# Mutating a minibinder against Aeromonas lysozyme

The target is lysozyme from Aeromonas: MSLTENIKSGEGTKEYQRHIGTFDNGMFLRYKDSLGYWTIGYGHLIKPNESYTRITEDKAEEFLMMDIEQAKRGAIAIHGPMFHKVSPRIQNLLIEMVFQLGEDTARTFRRFNAALAEGDYDQAARELVSSRWYKQTPNRVKGHIDTLINQR

The starting binder is: MKTYEELEKMSDEELEEYFKKNPGLNKDYYQKILDEAVDNPDALFRFLKILISVLKEKGIDVEFN

Computed backbone of the complex, before any changes:
């Protein structure tokens, strides 16, 4: 699956949101995420200076693309030149991590980040297995563990 | 079907053979075992690594949802 498809699956597809009532009549409606933050579309955190209560599908896609680019910049800030040396699958994992957790939180995964810097993908996977991130969203993190275990 | 406790005592080779040979194994069973291992990271990593390898060898799509 593409990066965009993985994020939509993790943040809630349009079909899932229609089922739970956060997508209705062609519009995404704002909702509170698991931490109580106002969110809209595909995991877009509503900023303090924004007043969105509902957005179109096109706007949700626009926010998704902008938020992915921001997450990529955050991943580059955390990992430096190593980000450009790893495979596209690992790059996407790092972007998704920043997208879901935010740059500040992703930076605190010190042992995971160090294992990646050394190219020790098995140790990186072990660090995710023992993480609070795994306990909170195990199915998403299992996908990342699969990616790390199967790097060649 | 073996329990989490029985699986935890098996070697990697025994686990691999068990997962390969047990046609009754399914996604619900895998998820249950992985959920039971959540507080034992070493066991969880062992189970995930072997299960992922076996399912891919059999051509089964590995989705954890």
């Amino acid at each position: 699956m593409s990066l965009t498809e993985n994020i939509k699956s993790g943040e809630g597809t349009k079909e899932y949101q229609r089922h739970i009532g956060t997508f209705d009549n062609g519009m995404f409606l704002r909702y509170k995420d698991s931490l109580g933050y106002w969110t809209i579309g595909y995991g877009h955190l509503i900023k303090p200076n924004e007043s969105y209560t509902r957005i179109t599908e096109d706007k949700a896609e626009e926010f998704l693309m902008m938020d992915i680019e921001q997450a990529k910049r955050g991943a580059i800030a955390i990992h430096g030149p190593m980000f450009h040396k790893v495979s596209p699958r690992i790059q996407n994992l790092l972007i998704e991590m920043v997208f879901q957790l935010g740059e500040d939180t992703a930076r605190t995964f010190r042992r995971f980040n160090a294992a990646l810097a050394e190219g020790d993908y098995d140790q990186a996977a072990r660090e995710l297995v023992s993480s609070r991130w795994y306990k909170q969203t195990p199915n998403r993190v299992k996908g990342h563990i699969d990616t790390l275990i199967n790097q060649r | 079907m073996k329990t989490y406790e029985e699986l935890e005592k098996m070697s990697d080779e025994e686990l691999e053979e068990y997962f390969k040979k047990n046609p009754g194994l399914n996604k619900d069973y895998y998820q249950k075992i992985l959920d039971e291992a959540v507080d034992n990271p070493d066991a969880l990593f062992r189970f995930l690594k072997i299960l992922i390898s076996v399912l891919k060898e059999k051509g089964i799509d590995v989705e954890f949802n």

Every structure and binding outcome here is computed rather than measured.

## Leucine 34 to valine, asparagine 65 to glutamine

The binder's Leu34 grazes the target's Lys142, and its Asn65 grazes the target's Asn139. Do these mutations impair predicted binding? Yes, and the design has no reliable placement on the target. Either mutation could be responsible.

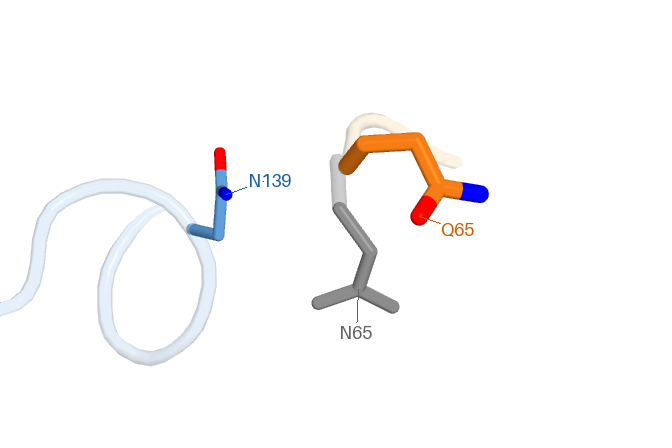
Asparagine 65 to glutamine near Asn139, with the old side chain gray, the new one orange and target residues blue. Each close-up shows one of several predicted models, with close polar atoms joined by dashes; the description keeps to bonds found in a majority of the models.

## Asparagine 65 to glutamine

Is lengthening this amide beside the target's Asn139 favourable or unfavourable on its own? Unfavourable, the model says, and the pose is again uncertain. This mutation suffices for a loss, though so light a contact hardly explains why.

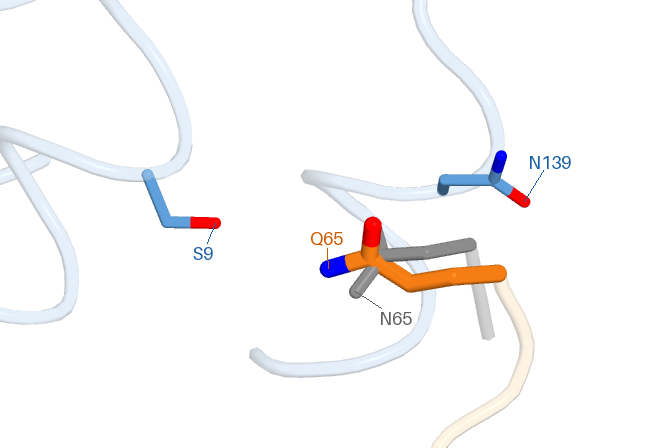
Asparagine 65 to glutamine, with the target's Ser9 and Asn139.

## Lysine 49 to glycine, phenylalanine 64 to leucine

Lys49 forms a salt bridge with the target's Asp122 and rests against Ile149. Phe64 lies against the target's Lys142, its backbone hydrogen-bonded to Asn139. Does the modelled complex tighten or loosen? It loosens, leaving no dependable pose. Glycine removes the charge and may destabilize the helix, while leucine offers less surface; either could matter.

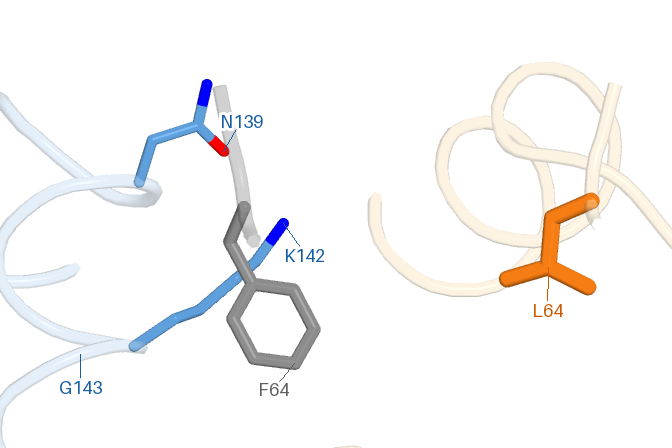
Phenylalanine 64 to leucine, overlaid on the parent's pose near Asn139, Lys142 and Gly143.

## Leucine 34 to phenylalanine, valine 38 to isoleucine

In the binder's third helix, Leu34 brushes the target's Lys142 and Val38 meets Tyr134. Would this variant be a stronger or weaker candidate? Stronger, by prediction, and it becomes the parent sequence.

Phe34 now presses against Lys142, and Ile38 reaches both Tyr134 and Lys135. Lysine's long hydrocarbon stem can support nonpolar packing, so the larger residues probably cover more surface, though their contributions are not separated. The binder's Lys56 also comes near the target's like-charged Arg152.

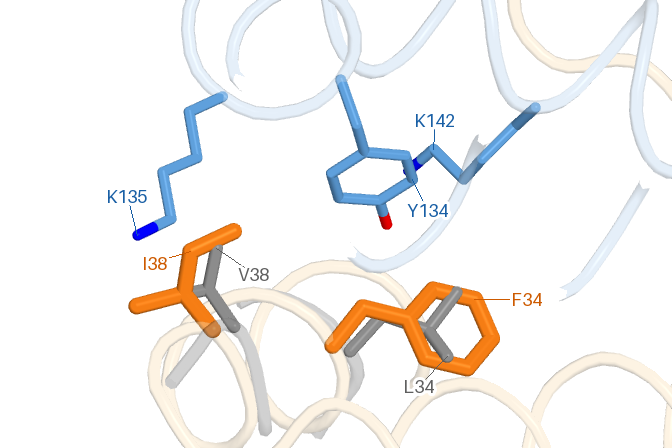
Valine 38 to isoleucine and leucine 34 to phenylalanine, with Tyr134, Lys135 and Lys142.

## Phenylalanine 45 to isoleucine

From the binder's fourth helix, Phe45 covers the target's Ala125, Arg126 and Val129. Does isoleucine impair predicted binding? Yes, severely, and no convincing pose remains. Isoleucine is also hydrophobic, so the ring's size and flat shape probably matter.

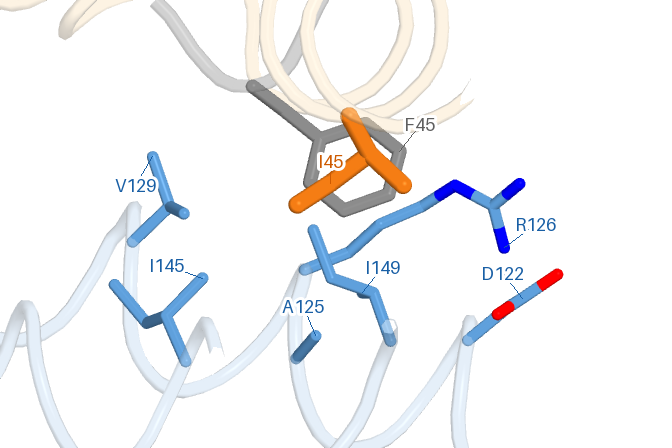
Phenylalanine 45 to isoleucine, with target residues including Ala125, Arg126 and Val129.

## Leucine 44 to histidine, phenylalanine 45 to methionine

Leu44 sits against the target's Val129 and Tyr134, next to the patch under Phe45. Is this pair favourable or unfavourable? Strongly unfavourable in the model, which cannot place the binder with confidence. Histidine brings polarity to a nonpolar contact and flexible methionine may not replace a ring, but their effects are entangled.

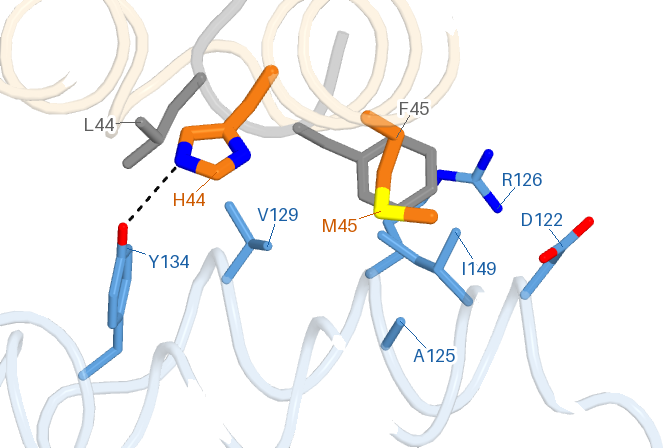
Phenylalanine 45 to methionine and leucine 44 to histidine, near Arg126, Val129 and Tyr134.

## Phenylalanine 45 to isoleucine, lysine 56 to glutamate

Phe45 covers the patch around the target's Val129, while Lys56 hydrogen-bonds to the target's Asn150 near Arg152. Does the computed complex tighten or loosen? It loosens greatly, with no settled pose. Glutamate could attract Arg152, but any benefit fails to offset Ile45, which causes a large loss alone.

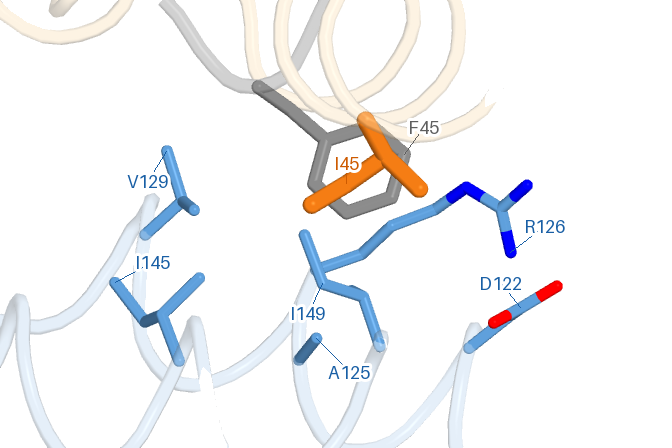
Phenylalanine 45 to isoleucine, surrounded by target residues including Arg126, Val129 and Ile149.

## Phenylalanine 45 to glutamate, phenylalanine 64 to leucine

These rings contact the target around Val129 and at Asn139 and Lys142, respectively. Is the variant a stronger or weaker candidate? Far weaker, the prediction suggests, and its placement is unclear. Despite the nearby Arg126, a carboxylate probably suits the Ala125 and Val129 surface poorly. Leu64 may add to the loss.

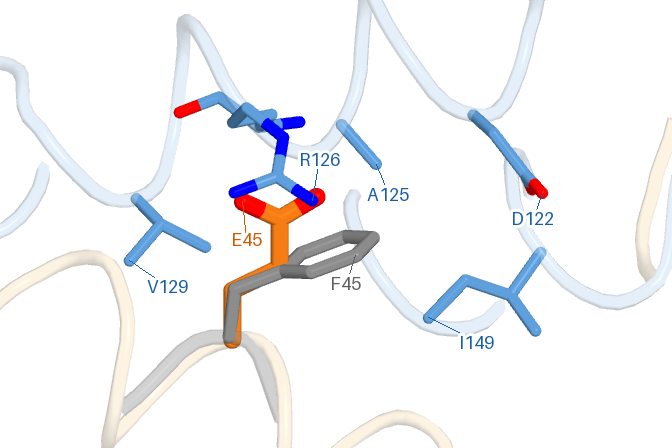
Phenylalanine 45 to glutamate, overlaid on the parent's pose near Ala125, Arg126 and Val129.

## Leucine 48 to asparagine, lysine 56 to asparagine

Leu48 leans on the target's Lys142, and Lys56 hydrogen-bonds to the target's Asn150. Do two amides impair modelled binding? Yes, greatly, and no trustworthy pose emerges. Burying a polar group at 48 is a plausible cost, although neither mutation is tested alone.

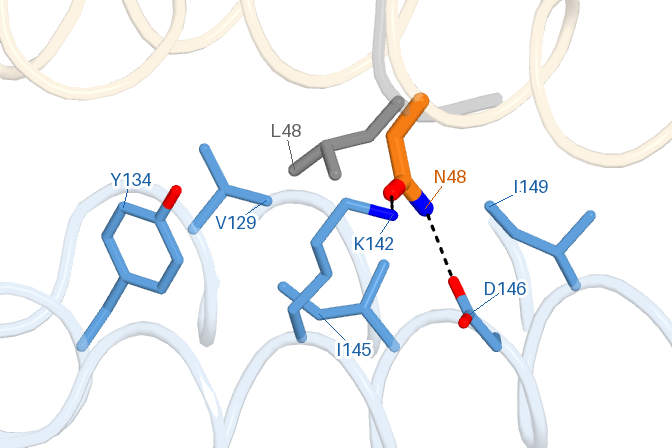
Leucine 48 to asparagine, with target residues including Tyr134, Lys142 and Ile145.

## Leucine 25 to lysine, aspartate 61 to serine

Both binder residues lie in loops without steady target contact. Is changing them favourable or unfavourable? Neither; the prediction is about neutral, and the parent sequence stays. The replacements also remain off the interface, which probably explains the tolerance. The binder's Lys56 is no longer near the target's Arg152, without evident benefit.

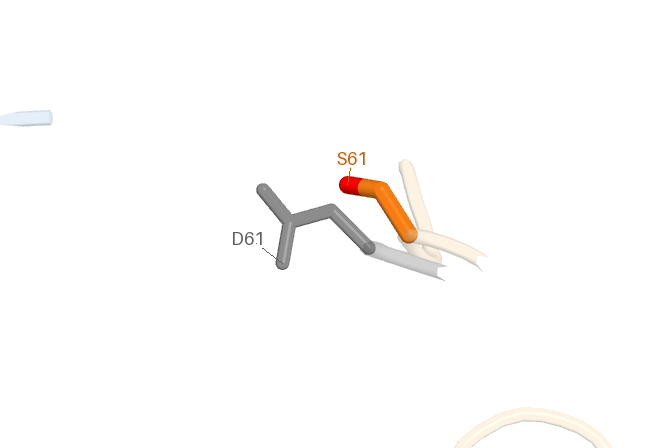
Aspartate 61 to serine, with no target residue close enough to draw.

## Isoleucine 38 to alanine

Ile38 spans the target's Tyr134 and Lys135. Does trimming it tighten or loosen the modelled complex? It loosens it, and the pose becomes doubtful. A lone methyl group probably cannot fill the space that valine or isoleucine occupies.

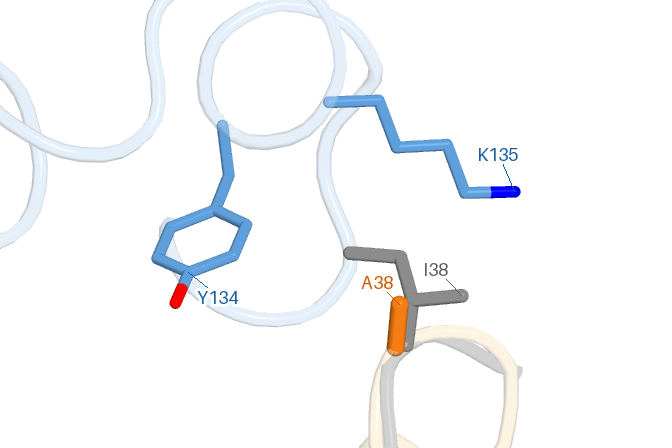
Isoleucine 38 to alanine, beside Tyr134 and Lys135.

## Serine 53 to threonine, glutamate 63 to aspartate

Neither Ser53, in the fourth helix, nor Glu63, in a loop, touches the target consistently. Would this design be stronger or weaker? Stronger, it seems from the model, and it becomes the parent sequence. Thr53 just reaches the target's Ile149, while Asp63 makes no lasting contact. Threonine's extra methyl may help, but that is a thin explanation, and the credit cannot be divided.

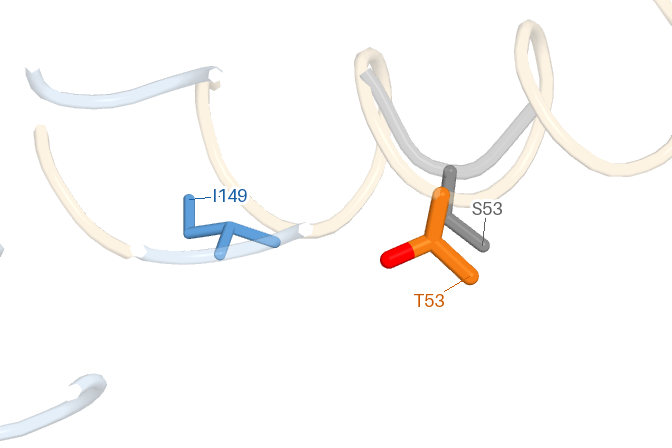
Serine 53 to threonine, beside Ile149.

## Aspartate 39 to glutamine, leucine 48 to glutamine

Asp39 forms a salt bridge with the target's Lys135, and Leu48 rests on the target's Lys142. Do the glutamines impair predicted binding? Yes, heavily, with no credible pose left. One removes a charge pair and the other makes a hydrophobic contact polar. The result echoes the Asn48 design without isolating that position.

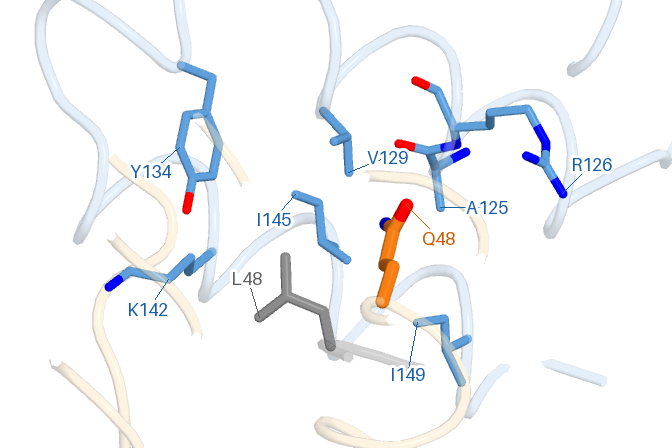
Leucine 48 to glutamine, overlaid on the parent's pose near Tyr134, Lys142 and Ile145.

## Phenylalanine 64 to glutamate

Phe64 lies against the target's Lys142 and bonds to Asn139 through its backbone. Is an acid here favourable or unfavourable? Unfavourable, as computed. Glu64 holds no steady contact, even with that lysine. The binder's Val62 now meets the target's Asp146, and its Asp61 approaches that same negative charge. The ring probably anchors this tail, which shifts without it.

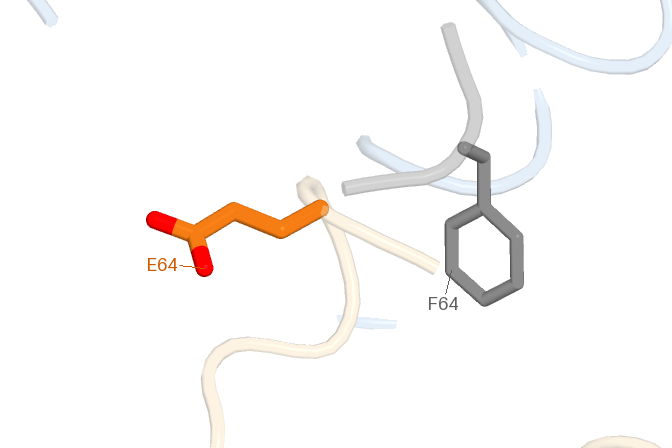
Phenylalanine 64 to glutamate, with the old binder overlaid on the new pose and no target residue within drawing range.

## Leucine 51 to phenylalanine

Leu51, in the fourth helix, has no regular contact with the target. Does a ring here tighten or loosen the modelled complex? It tightens it, giving a new parent sequence. Phe51 also stays off the target, and the binder's Phe34 loses its packing against Lys142. The contacts do not explain the gain; better packing within the binder is one possibility.

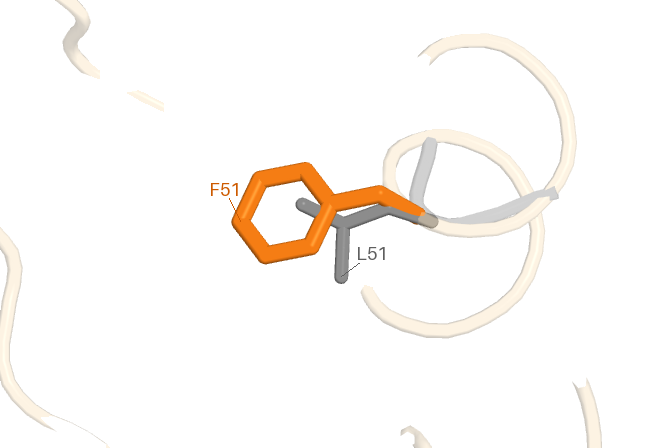
Leucine 51 to phenylalanine, with no target residue near enough to show.

## Methionine 10 to leucine, lysine 56 to serine

Met10 is a loop residue off the interface, while Lys56 lies against the target's Asn150, close to Arg152. Is this variant a stronger or weaker candidate? It is predicted to be stronger and becomes the parent sequence. Ser56 hydrogen-bonds to Asn150 without putting a positive charge near Arg152. That is a plausible reason, though Leu10, still off the target, could contribute indirectly.

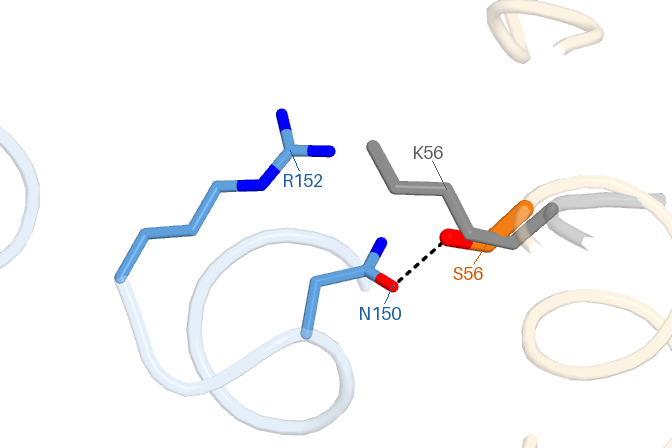
Lysine 56 to serine, with Asn150 and Arg152.

## Leucine 44 to glutamate, isoleucine 52 to threonine

Leu44 contacts the target's Val129 and Tyr134, and Ile52 covers the target's Ile145, Asp146 and Ile149. Do these mutations impair computed binding? Yes, drastically, and the model finds no reliable arrangement. Both put polar groups against largely hydrophobic surface, so either could drive the loss.

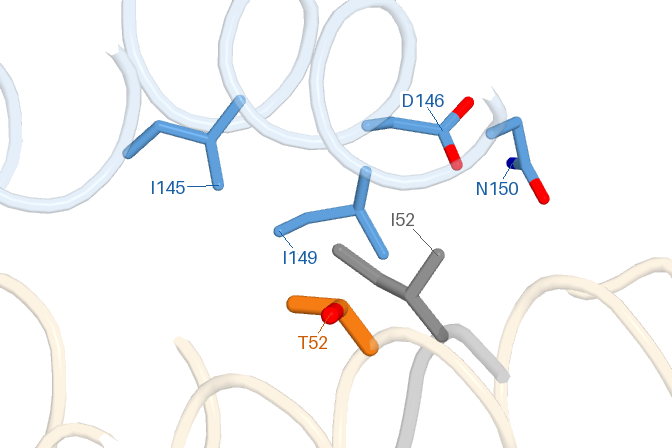
Isoleucine 52 to threonine, overlaid on the parent's pose near Ile145, Asp146 and Ile149.

## Leucine 25 to alanine, isoleucine 50 to threonine

Neither binder residue keeps a contact with the target. Is shrinking them favourable or unfavourable? Neither; predicted binding is about the same, and the parent sequence stays. The binder's Leu48 picks up the target's Tyr134, but both replacements remain off the interface, probably explaining the tolerance.

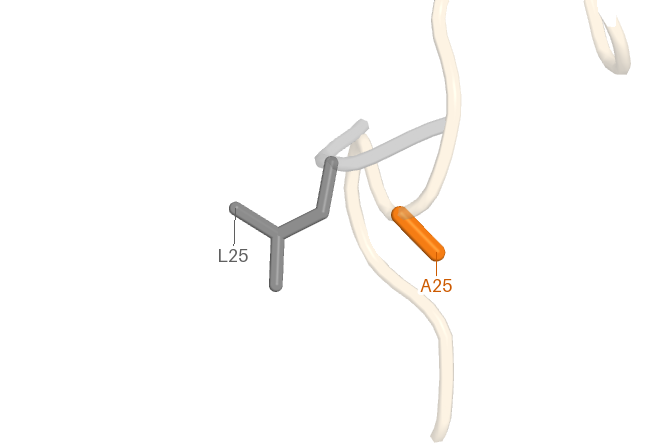
Leucine 25 to alanine, with the old binder overlaid on the new pose and no target residue close enough to draw.

## What does this target want from a binder?

The best design carries Leu10, Phe34, Ile38, Phe51, Thr53, Ser56 and Asp63. It is predicted to bind far better than the start, with a confidently modelled interface.

Its sequence is: MKTYEELEKLSDEELEEYFKKNPGLNKDYYQKIFDEAIDNPDALFRFLKIFITVLSEKGIDVDFN

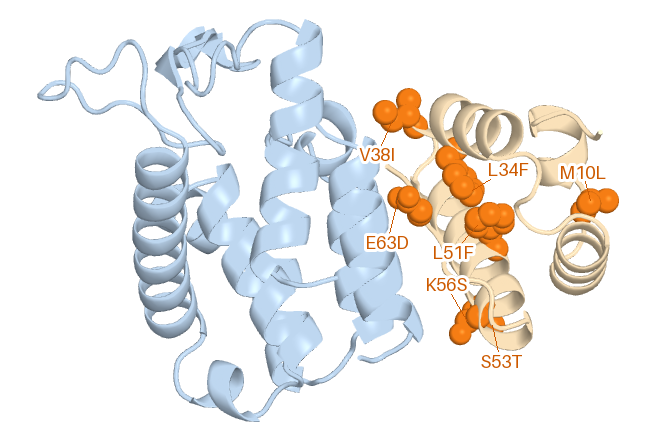
The final complex, with the target pale blue, the binder pale orange and side chains that differ from the start as orange spheres.

The predictions favour a hydrophobic face on the binder's fourth helix. Its centre is Phe45, against the target's Ala125, Arg126, Val129 and Ile149. Around it, Leu44 meets Val129 and Tyr134, Leu48 meets Lys142, and Ile52 meets Ile145 and Ile149. Beyond this helix, they favour a bulky aliphatic residue at 38 against Tyr134 and Lys135, and phenylalanine at 64 against Asn139 and Lys142.

At the rim, the best model pairs the binder's Asp39, Lys49, Gln31 and Ser56 with the target's Lys135, Asp122, Lys142 and Asn150, respectively, though none of these pairs is tested alone. Phenylalanine at 51 is favoured despite making no steady target contact.

The predictions argue against replacing Phe45, shrinking 38 to alanine, putting glutamate at 64 or lengthening Asn65 to glutamine. On the evidence of paired mutations only, they also discourage polar side chains at 44, 48 and 52.